Designing a minibinder against archaeal RNA polymerase subunit Rpo7

The target is Rpo7, a subunit of archaeal DNA-directed RNA polymerase: MITEAQRNVRIPPKDLGEDISDVIGSLSSETYEGRLEENKSITVLVGDAVPEGPGRIVHGDGAVYQTVKMKQLSYFLVENEVIEGIVVDVLKFGAFIRFGPLDGLLHVSQIMDDRVDVDEANKKIVGKDTGRTLSVGDRVRARVVSIELNEKSPQDSKIGLTMKQPGLGRIEWIDEDAKKASGADPAADGKAAKKKAKPKSEGES

The starting binder is a helical protein of 80 residues: DRLMRKMYSVLEVFRDEPEAYRILKKETDRFIREKAALYRSEFKALLDFFSILGDKLEENGASDEIIDRFWEHEYNVLFN

In silico complex, binder last:
Amino acid sequence: MITEAQRNVRIPPKDLGEDISDVIGSLSSETYEGRLEENKSITVLVGDAVPEGPGRIVHGDGAVYQTVKMKQLSYFLVENEVIEGIVVDVLKFGAFIRFGPLDGLLHVSQIMDDRVDVDEANKKIVGKDTGRTLSVGDRVRARVVSIELNEKSPQDSKIGLTMKQPGLGRIEWIDEDAKKASGADPAADGKAAKKKAKPKSEGES
Amino acid sequence: DRLMRKMYSVLEVFRDEPEAYRILKKETDRFIREKAALYRSEFKALLDFFSILGDKLEENGASDEIIDRFWEHEYNVLFN
Repeated sequence: MITEAQRNVRIPPKDLGEDISDVIGSLSSETYEGRLEENKSITVLVGDAVPEGPGRIVHGDGAVYQTVKMKQLSYFLVENEVIEGIVVDVLKFGAFIRFGPLDGLLHVSQIMDDRVDVDEANKKIVGKDTGRTLSVGDRVRARVVSIELNEKSPQDSKIGLTMKQPGLGRIEWIDEDAKKASGADPAADGKAAKKKAKPKSEGES
Repeated sequence: DRLMRKMYSVLEVFRDEPEAYRILKKETDRFIREKAALYRSEFKALLDFFSILGDKLEENGASDEIIDRFWEHEYNVLFN
């Protein structure tokens, strides 16, 4: 989301002799890009920084504090939002999906309606009955089911994802399912019904 | 505190499985003694903790049912 904002930027003494328009752009980016804001957004990019009004000196600092009008690209994350991302790692407990500036955990239990085998050495997850695979580099569509942002390190935020709902999954799986729904592959309907009838689940003591 | 309670919660889930309980208790006690204080992130500590314990269950031949219950519990600890 692109917004205009009026923010304060510190111009250190070493930069006071420079071209204001060049310095203020660089300093605005250094100050605000990558920050987690109080409204729970992350500033991805800052641009069009223009000084507005006179700067002011703060006692004991030696720097000038300049009000700057800028445009900013912000990223907002909301629970139950559908995201598209790329698999960046595969581990025993699932996969990390990069979407926008964030990584989310796609837990092994949330990947598909199938038991999965995780081949951590080859960074690959395979459905036992379906044979469907998920590997590093694959494009996925997932839903955000849990958010716990880390203000000190937004990249260490706990974001939980799921693909166990209609219209979610690896993009190739979604395309296959769309073809089955149109009736292009009637044999696949029989296989899907058979898998849904499997009764082996945990819960026995 | 909270992290230790989350780690020890795995033992409650497996009280009805003596062999799994023995393995999990041994590895939980070991992780807390040797590694838990090294982590600055609860989330990362729990991920590594469950990864180590999962490896040990598999190495000791735990059934598919026990493995499924283990990862289901981990999900609940991480996100519920």

The site on Rpo7 combines strands, which carry Leu105, His107, Val145 and Lys158, with loops, which carry Lys92, Phe93, Val108, Gln110, Arg115 and Lys128. None of these binders has been made or tested, and all structures and outcomes are predictions. The starting binder has no reliably predicted position on the target. Each design mutates the running best, and its mutations are kept only if it ranks better.

What happens with I32V in helix 2 and F43W in helix 3? The design ranks worse than the start. One side chain shrinks and the other grows, but neither binder docks convincingly, so contacts offer no explanation.

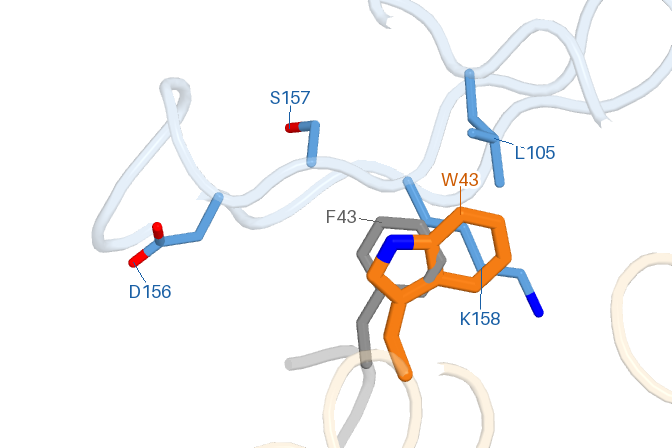
F43W is shown with target Leu105 and Lys158, with the old side chain gray, the new one orange and target residues blue. Dashes in these pictures mark polar contacts in a single prediction; the text goes by what most predictions agree on, which may be fewer bonds.

How does D68Q in helix 4 fare? It comes out ahead in the prediction and becomes the running best. The binder loses a negative charge and now has a defined pose, but its Gln68 makes no consistent target contact, leaving the cause unclear.

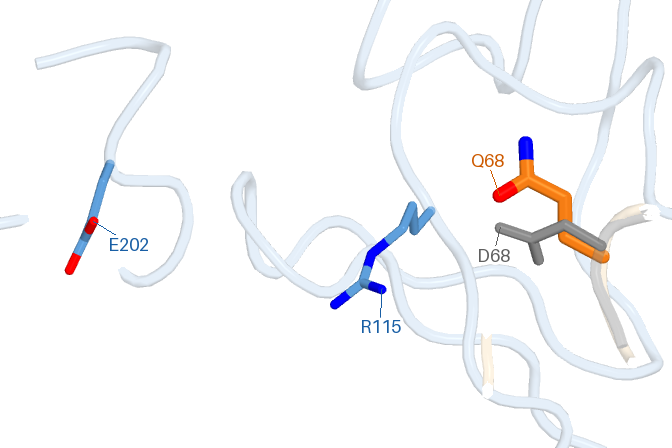
D68Q is shown with target Arg115 and Glu202.

What does Y75L in helix 4 do? Predicted affinity is far lower. The binder's Tyr75 rests against target His107 and Gln110, and with leucine the pose becomes uncertain. A flat ring probably suits these neighbors better than a branched side chain.

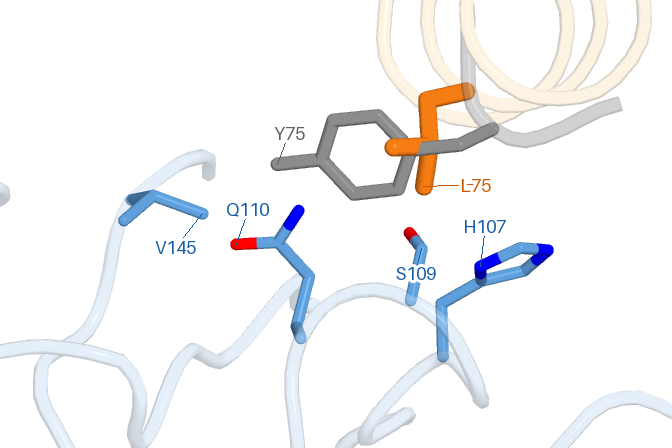
Y75L is shown with target His107 and Gln110.

What about F43D with Y75S? This design ranks far worse. The binder's Phe43 lies against target Leu105 and Lys158, and its Tyr75 against His107 and Gln110. With both rings replaced by small polar groups, no reliable pose remains, plausibly because too much packing surface is gone.

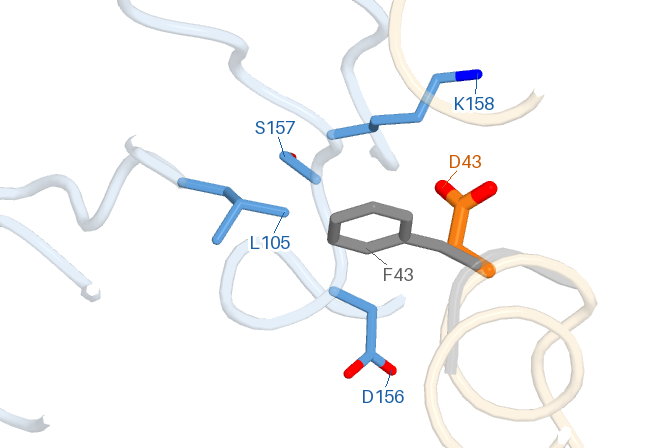
F43D, overlaid on the earlier design's pose, is shown with target Leu105 and Lys158.

How do F43W and L47K, both in helix 3, affect the binder? By the model, it is much less likely to bind, and its placement is unresolved. The binder's Leu47 meets target Phe93, a nonpolar partner that may tolerate a charged lysine poorly, though the larger ring at 43 could also contribute.

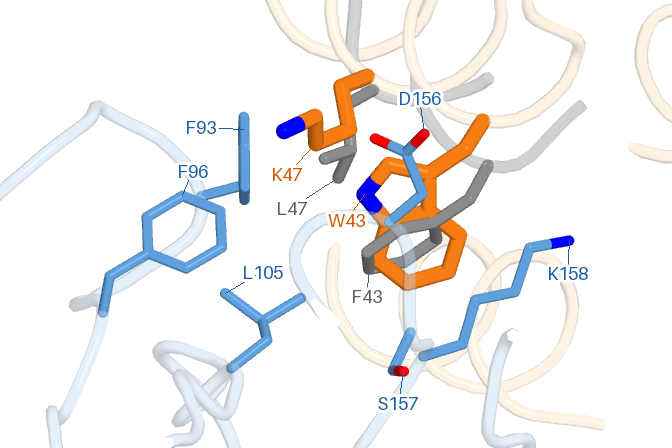
F43W and L47K are shown with target Phe93, Leu105 and Lys158.

What follows from L78Y in helix 4? It is expected to reduce affinity sharply. The binder's Leu78 makes a backbone hydrogen bond with target Lys158, whereas the tyrosine variant has no dependable pose. The bulkier side chain may keep the backbone from settling there.

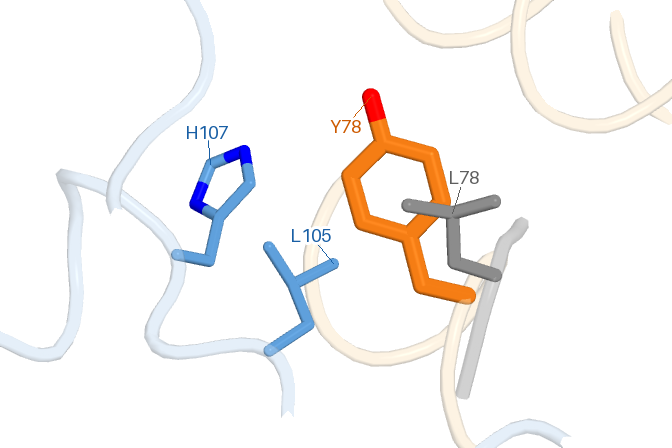
L78Y is shown with target Leu105 and His107.

Where does S41Y with F43W rank? It falls far behind in the prediction. The binder's Ser41, in a loop, touches target Asp156, and its Phe43 touches target Leu105 and Lys158. Enlarging both leaves no clear docking position, perhaps through crowding.

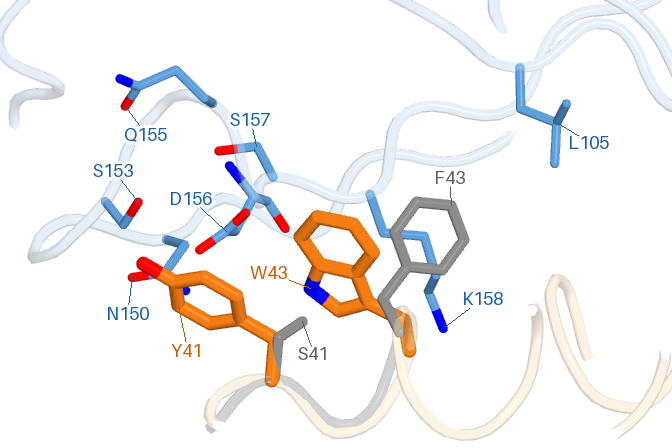
S41Y and F43W, overlaid on the earlier design's pose, are shown with target Leu105, Asp156 and Lys158.

What do F43Y and G54A in helix 3 bring? Predicted affinity is far higher, and both join the running best. The binder's Tyr43 keeps the contact with target Lys158 but not Leu105, its Trp71 loses a backbone hydrogen bond to target His107, and position 54 has no steady contact before or after. These contacts do not explain the gain. Alanine may stabilize the helix better than glycine, but the two effects cannot be separated.

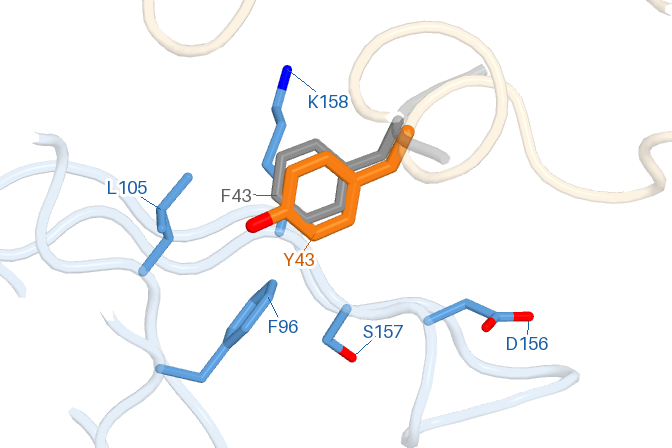
F43Y is shown with target Leu105, Asp156 and Lys158.

How does Y43M compare? It ranks far worse. The binder's Tyr43 leans on target Lys158, and with methionine the model cannot place the binder reliably. A rigid ring may support the lysine's long side chain better than a flexible one does.

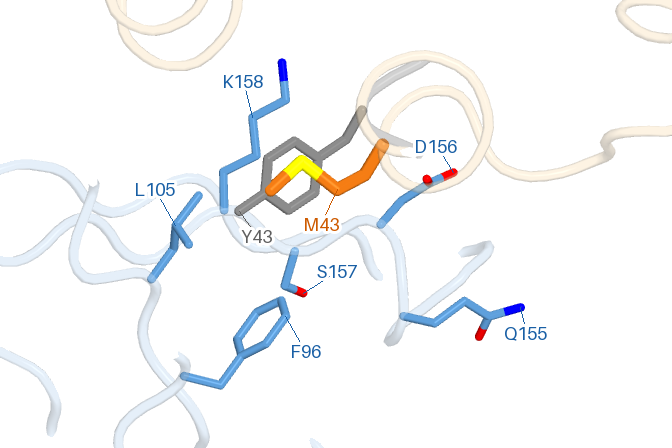
Y43M is shown with target Leu105 and Lys158.

What is the effect of A37G in helix 2 together with Y75F? The pair is expected to enhance affinity and is carried forward. Binder position 37 makes no steady contact in either form. The binder's Phe75 retains target His107 and Gln110 and adds Val145. Dropping the hydroxyl may suit that nonpolar neighbor, although neither mutation is tried alone.

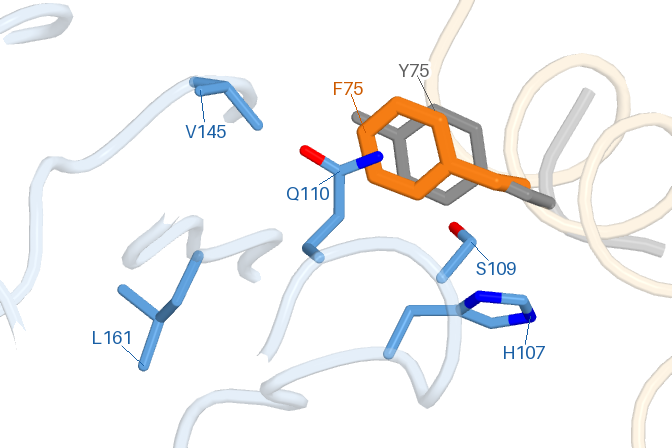
Y75F is shown with target His107, Gln110 and Val145.

What about W71D and F79W in helix 4? The design comes out far behind in the prediction, with no settled pose. In the running best, Trp71 covers target Lys92, Phe93, His107 and Val108, while Phe79 nestles against target Leu105, Ser146, Lys158, Ile159 and Gly160. Aspartate removes a broad surface and tryptophan may overfill a snug space, so either could be responsible.

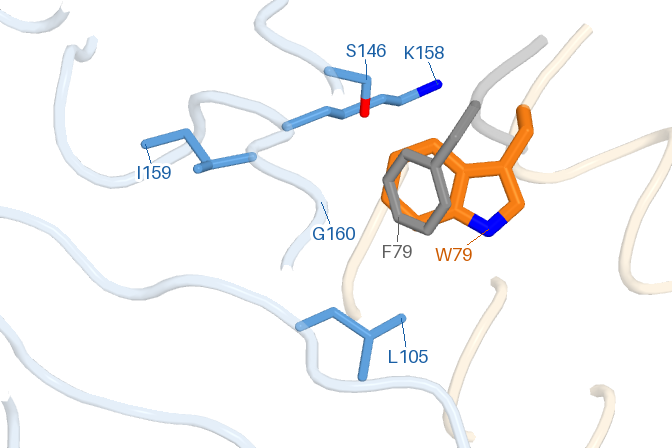
F79W is shown with target Leu105, Ser146 and Lys158.

How does W71R fare? Predicted affinity is lower. The binder's Arg71 still reaches target Phe93 and Val108 but not Lys92 or His107. Binder Asp64 also loses its salt bridge to target Lys128, and binder Phe75 its contact with Val145. Arginine's long chain seems to replace only part of the ring's surface.

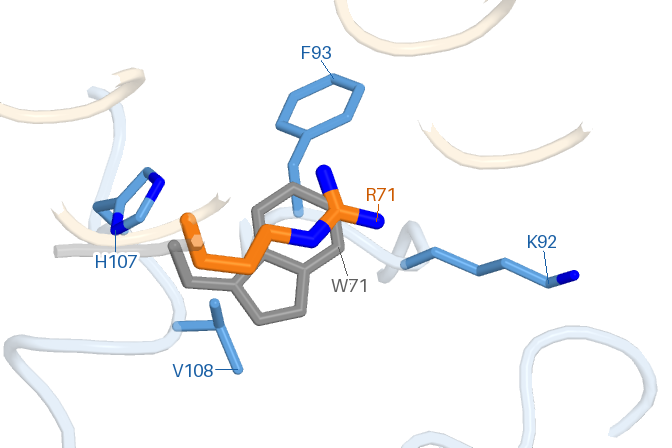
W71R is shown with target Lys92, Phe93, His107 and Val108.

What happens when W71L accompanies F75L? The design ranks far worse and has no trustworthy pose. Both original binder rings touch target His107, among other residues, and two leucines probably cannot cover the same area.

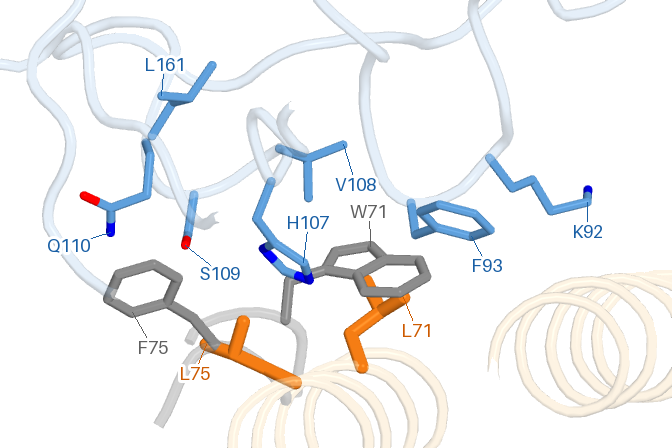
W71L and F75L are shown with target Phe93, His107 and Gln110.

What does E58Q in helix 3 do alongside W71L? The model makes binding much less likely. The salt bridge from binder Glu58 to target Lys92 disappears, and binder Leu71 retains only target Val108. Binder Asp55 gains packing against Lys92, while binder Phe75 loses Val145. Both the lost charge and the lost ring may matter.

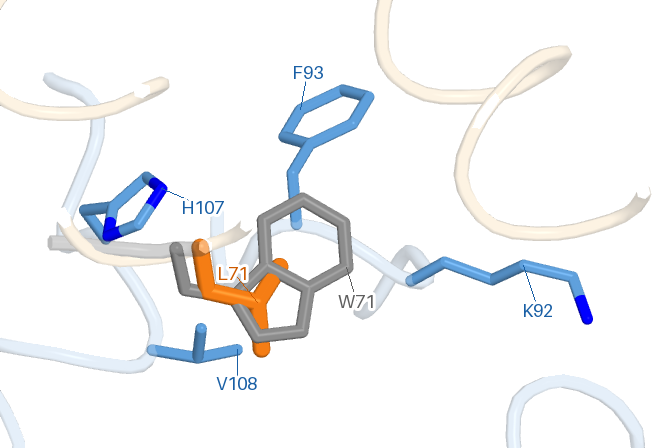
W71L is shown with target Lys92, Phe93, His107 and Val108.

Where does F75T leave the binder? Its predicted affinity is far lower. The binder's Phe75 spans target His107, Gln110 and Val145, and with the small threonine the docking becomes uncertain. Like the leucine result, this suggests that the position needs a ring.

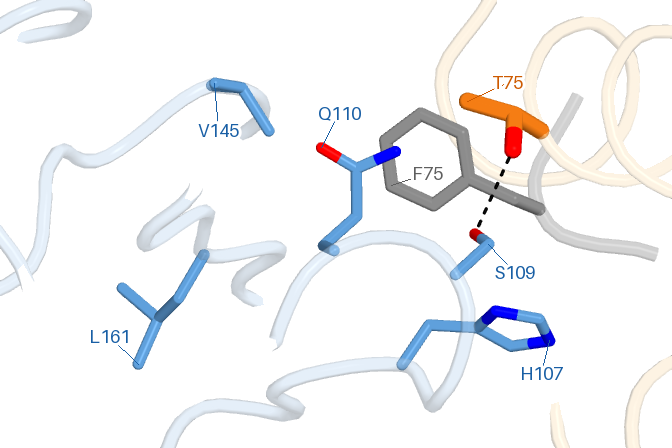
F75T is shown with target His107, Gln110 and Val145.

What comes of Y43W? It ranks far worse. The binder's Trp43 keeps target Lys158 and adds Leu105, but Lys158 loses both its backbone hydrogen bond with binder Leu78 and its packing with binder Phe79. The larger ring appears to gain a contact at its neighbors' expense.

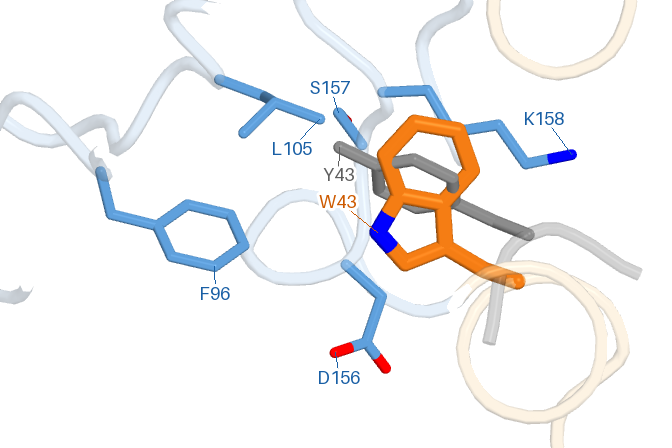
Y43W is shown with target Leu105 and Lys158.

How do L47D and F75T perform together? They are expected to reduce affinity greatly, and no clear pose emerges. A charge replaces the binder leucine facing target Phe93, and the ring against target His107 is gone. F75T alone already does badly, so the share due to L47D is unknown.

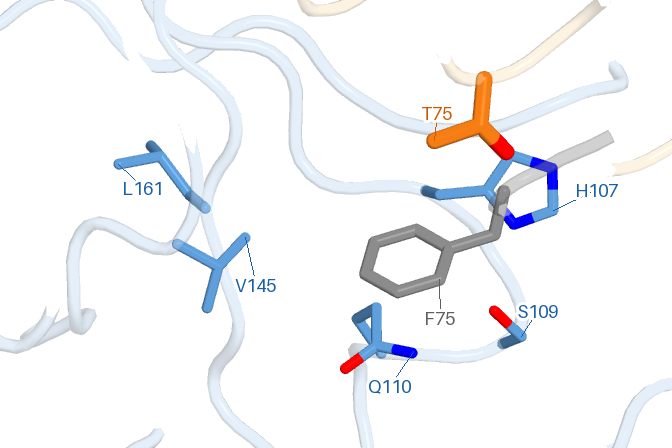
F75T is shown with target His107, Gln110 and Val145.

What results from S51A and E58R in helix 3? The design lands far behind in the prediction. Binder position 51 only grazes target Lys92 and Phe93 either way, while Arg58 gives up the salt bridge to Lys92. Binder Trp71 trades target Lys92 and Phe93 for Val116, and binder Asp55 gains packing against Lys92. Reversing a charge near a lysine is the likelier cause, though it is not isolated.

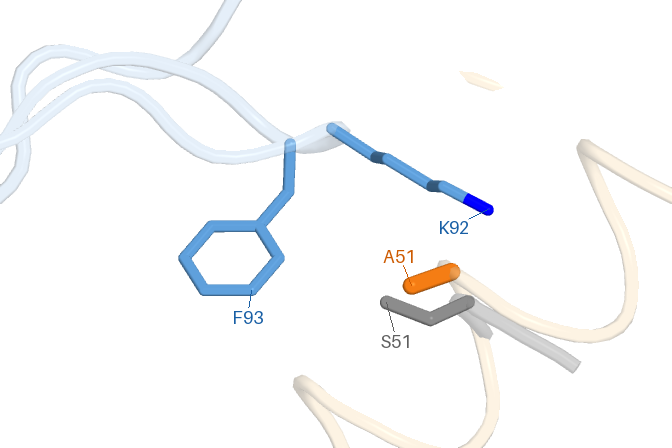
S51A is shown with target Lys92 and Phe93.

The overall best design carries A37G, F43Y, G54A, D68Q and Y75F, ranks far better than the start, and has a confidently predicted interface: DRLMRKMYSVLEVFRDEPEAYRILKKETDRFIREKAGLYRSEYKALLDFFSILADKLEENGASDEIIQRFWEHEFNVLFN

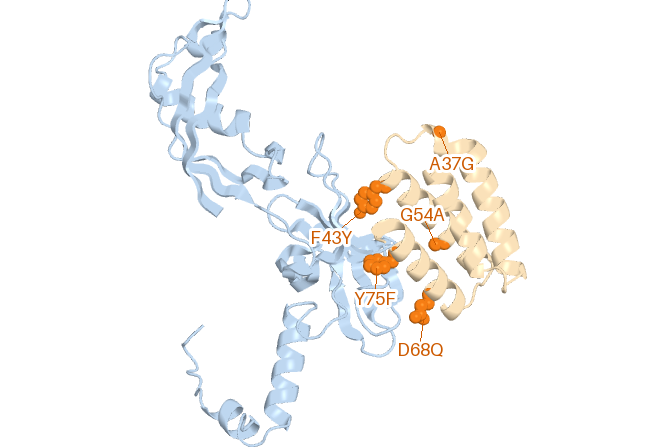
The whole final complex is shown with the target pale blue, the binder pale orange and side chains that differ from the start as orange spheres.

What does this target want from a binder? The predictions favor an aromatic face on binder helix 4: Trp71 against target Lys92, Phe93, His107 and Val108, Phe75 against target His107, Gln110 and Val145, and Phe79 against the target strands around Leu105 and Lys158. On helix 3, they favor a single ring at 43, tyrosine in the best design, along with nonpolar Leu47 beside target Phe93 and possibly a helix-stabilizing Ala54.

Around this core, the favored design meets the target's positive charges with acids: binder Asp55 and Glu58 pair with Lys92, and binder Asp64 with Arg115 and Lys128. Binder Glu74 hydrogen-bonds to target His107, and binder Leu78 has a backbone hydrogen bond with target Lys158. The binder's Lys6 lies near that same lysine, a possible repulsion left untested.

The predictions disfavor non-aromatic replacements at binder positions 43, 71 and 75, tryptophan at 43 and tyrosine at 78. Charges at 47, loss of the acid at 58 and a larger ring at 79 also look unfavorable, though they appear only alongside other mutations.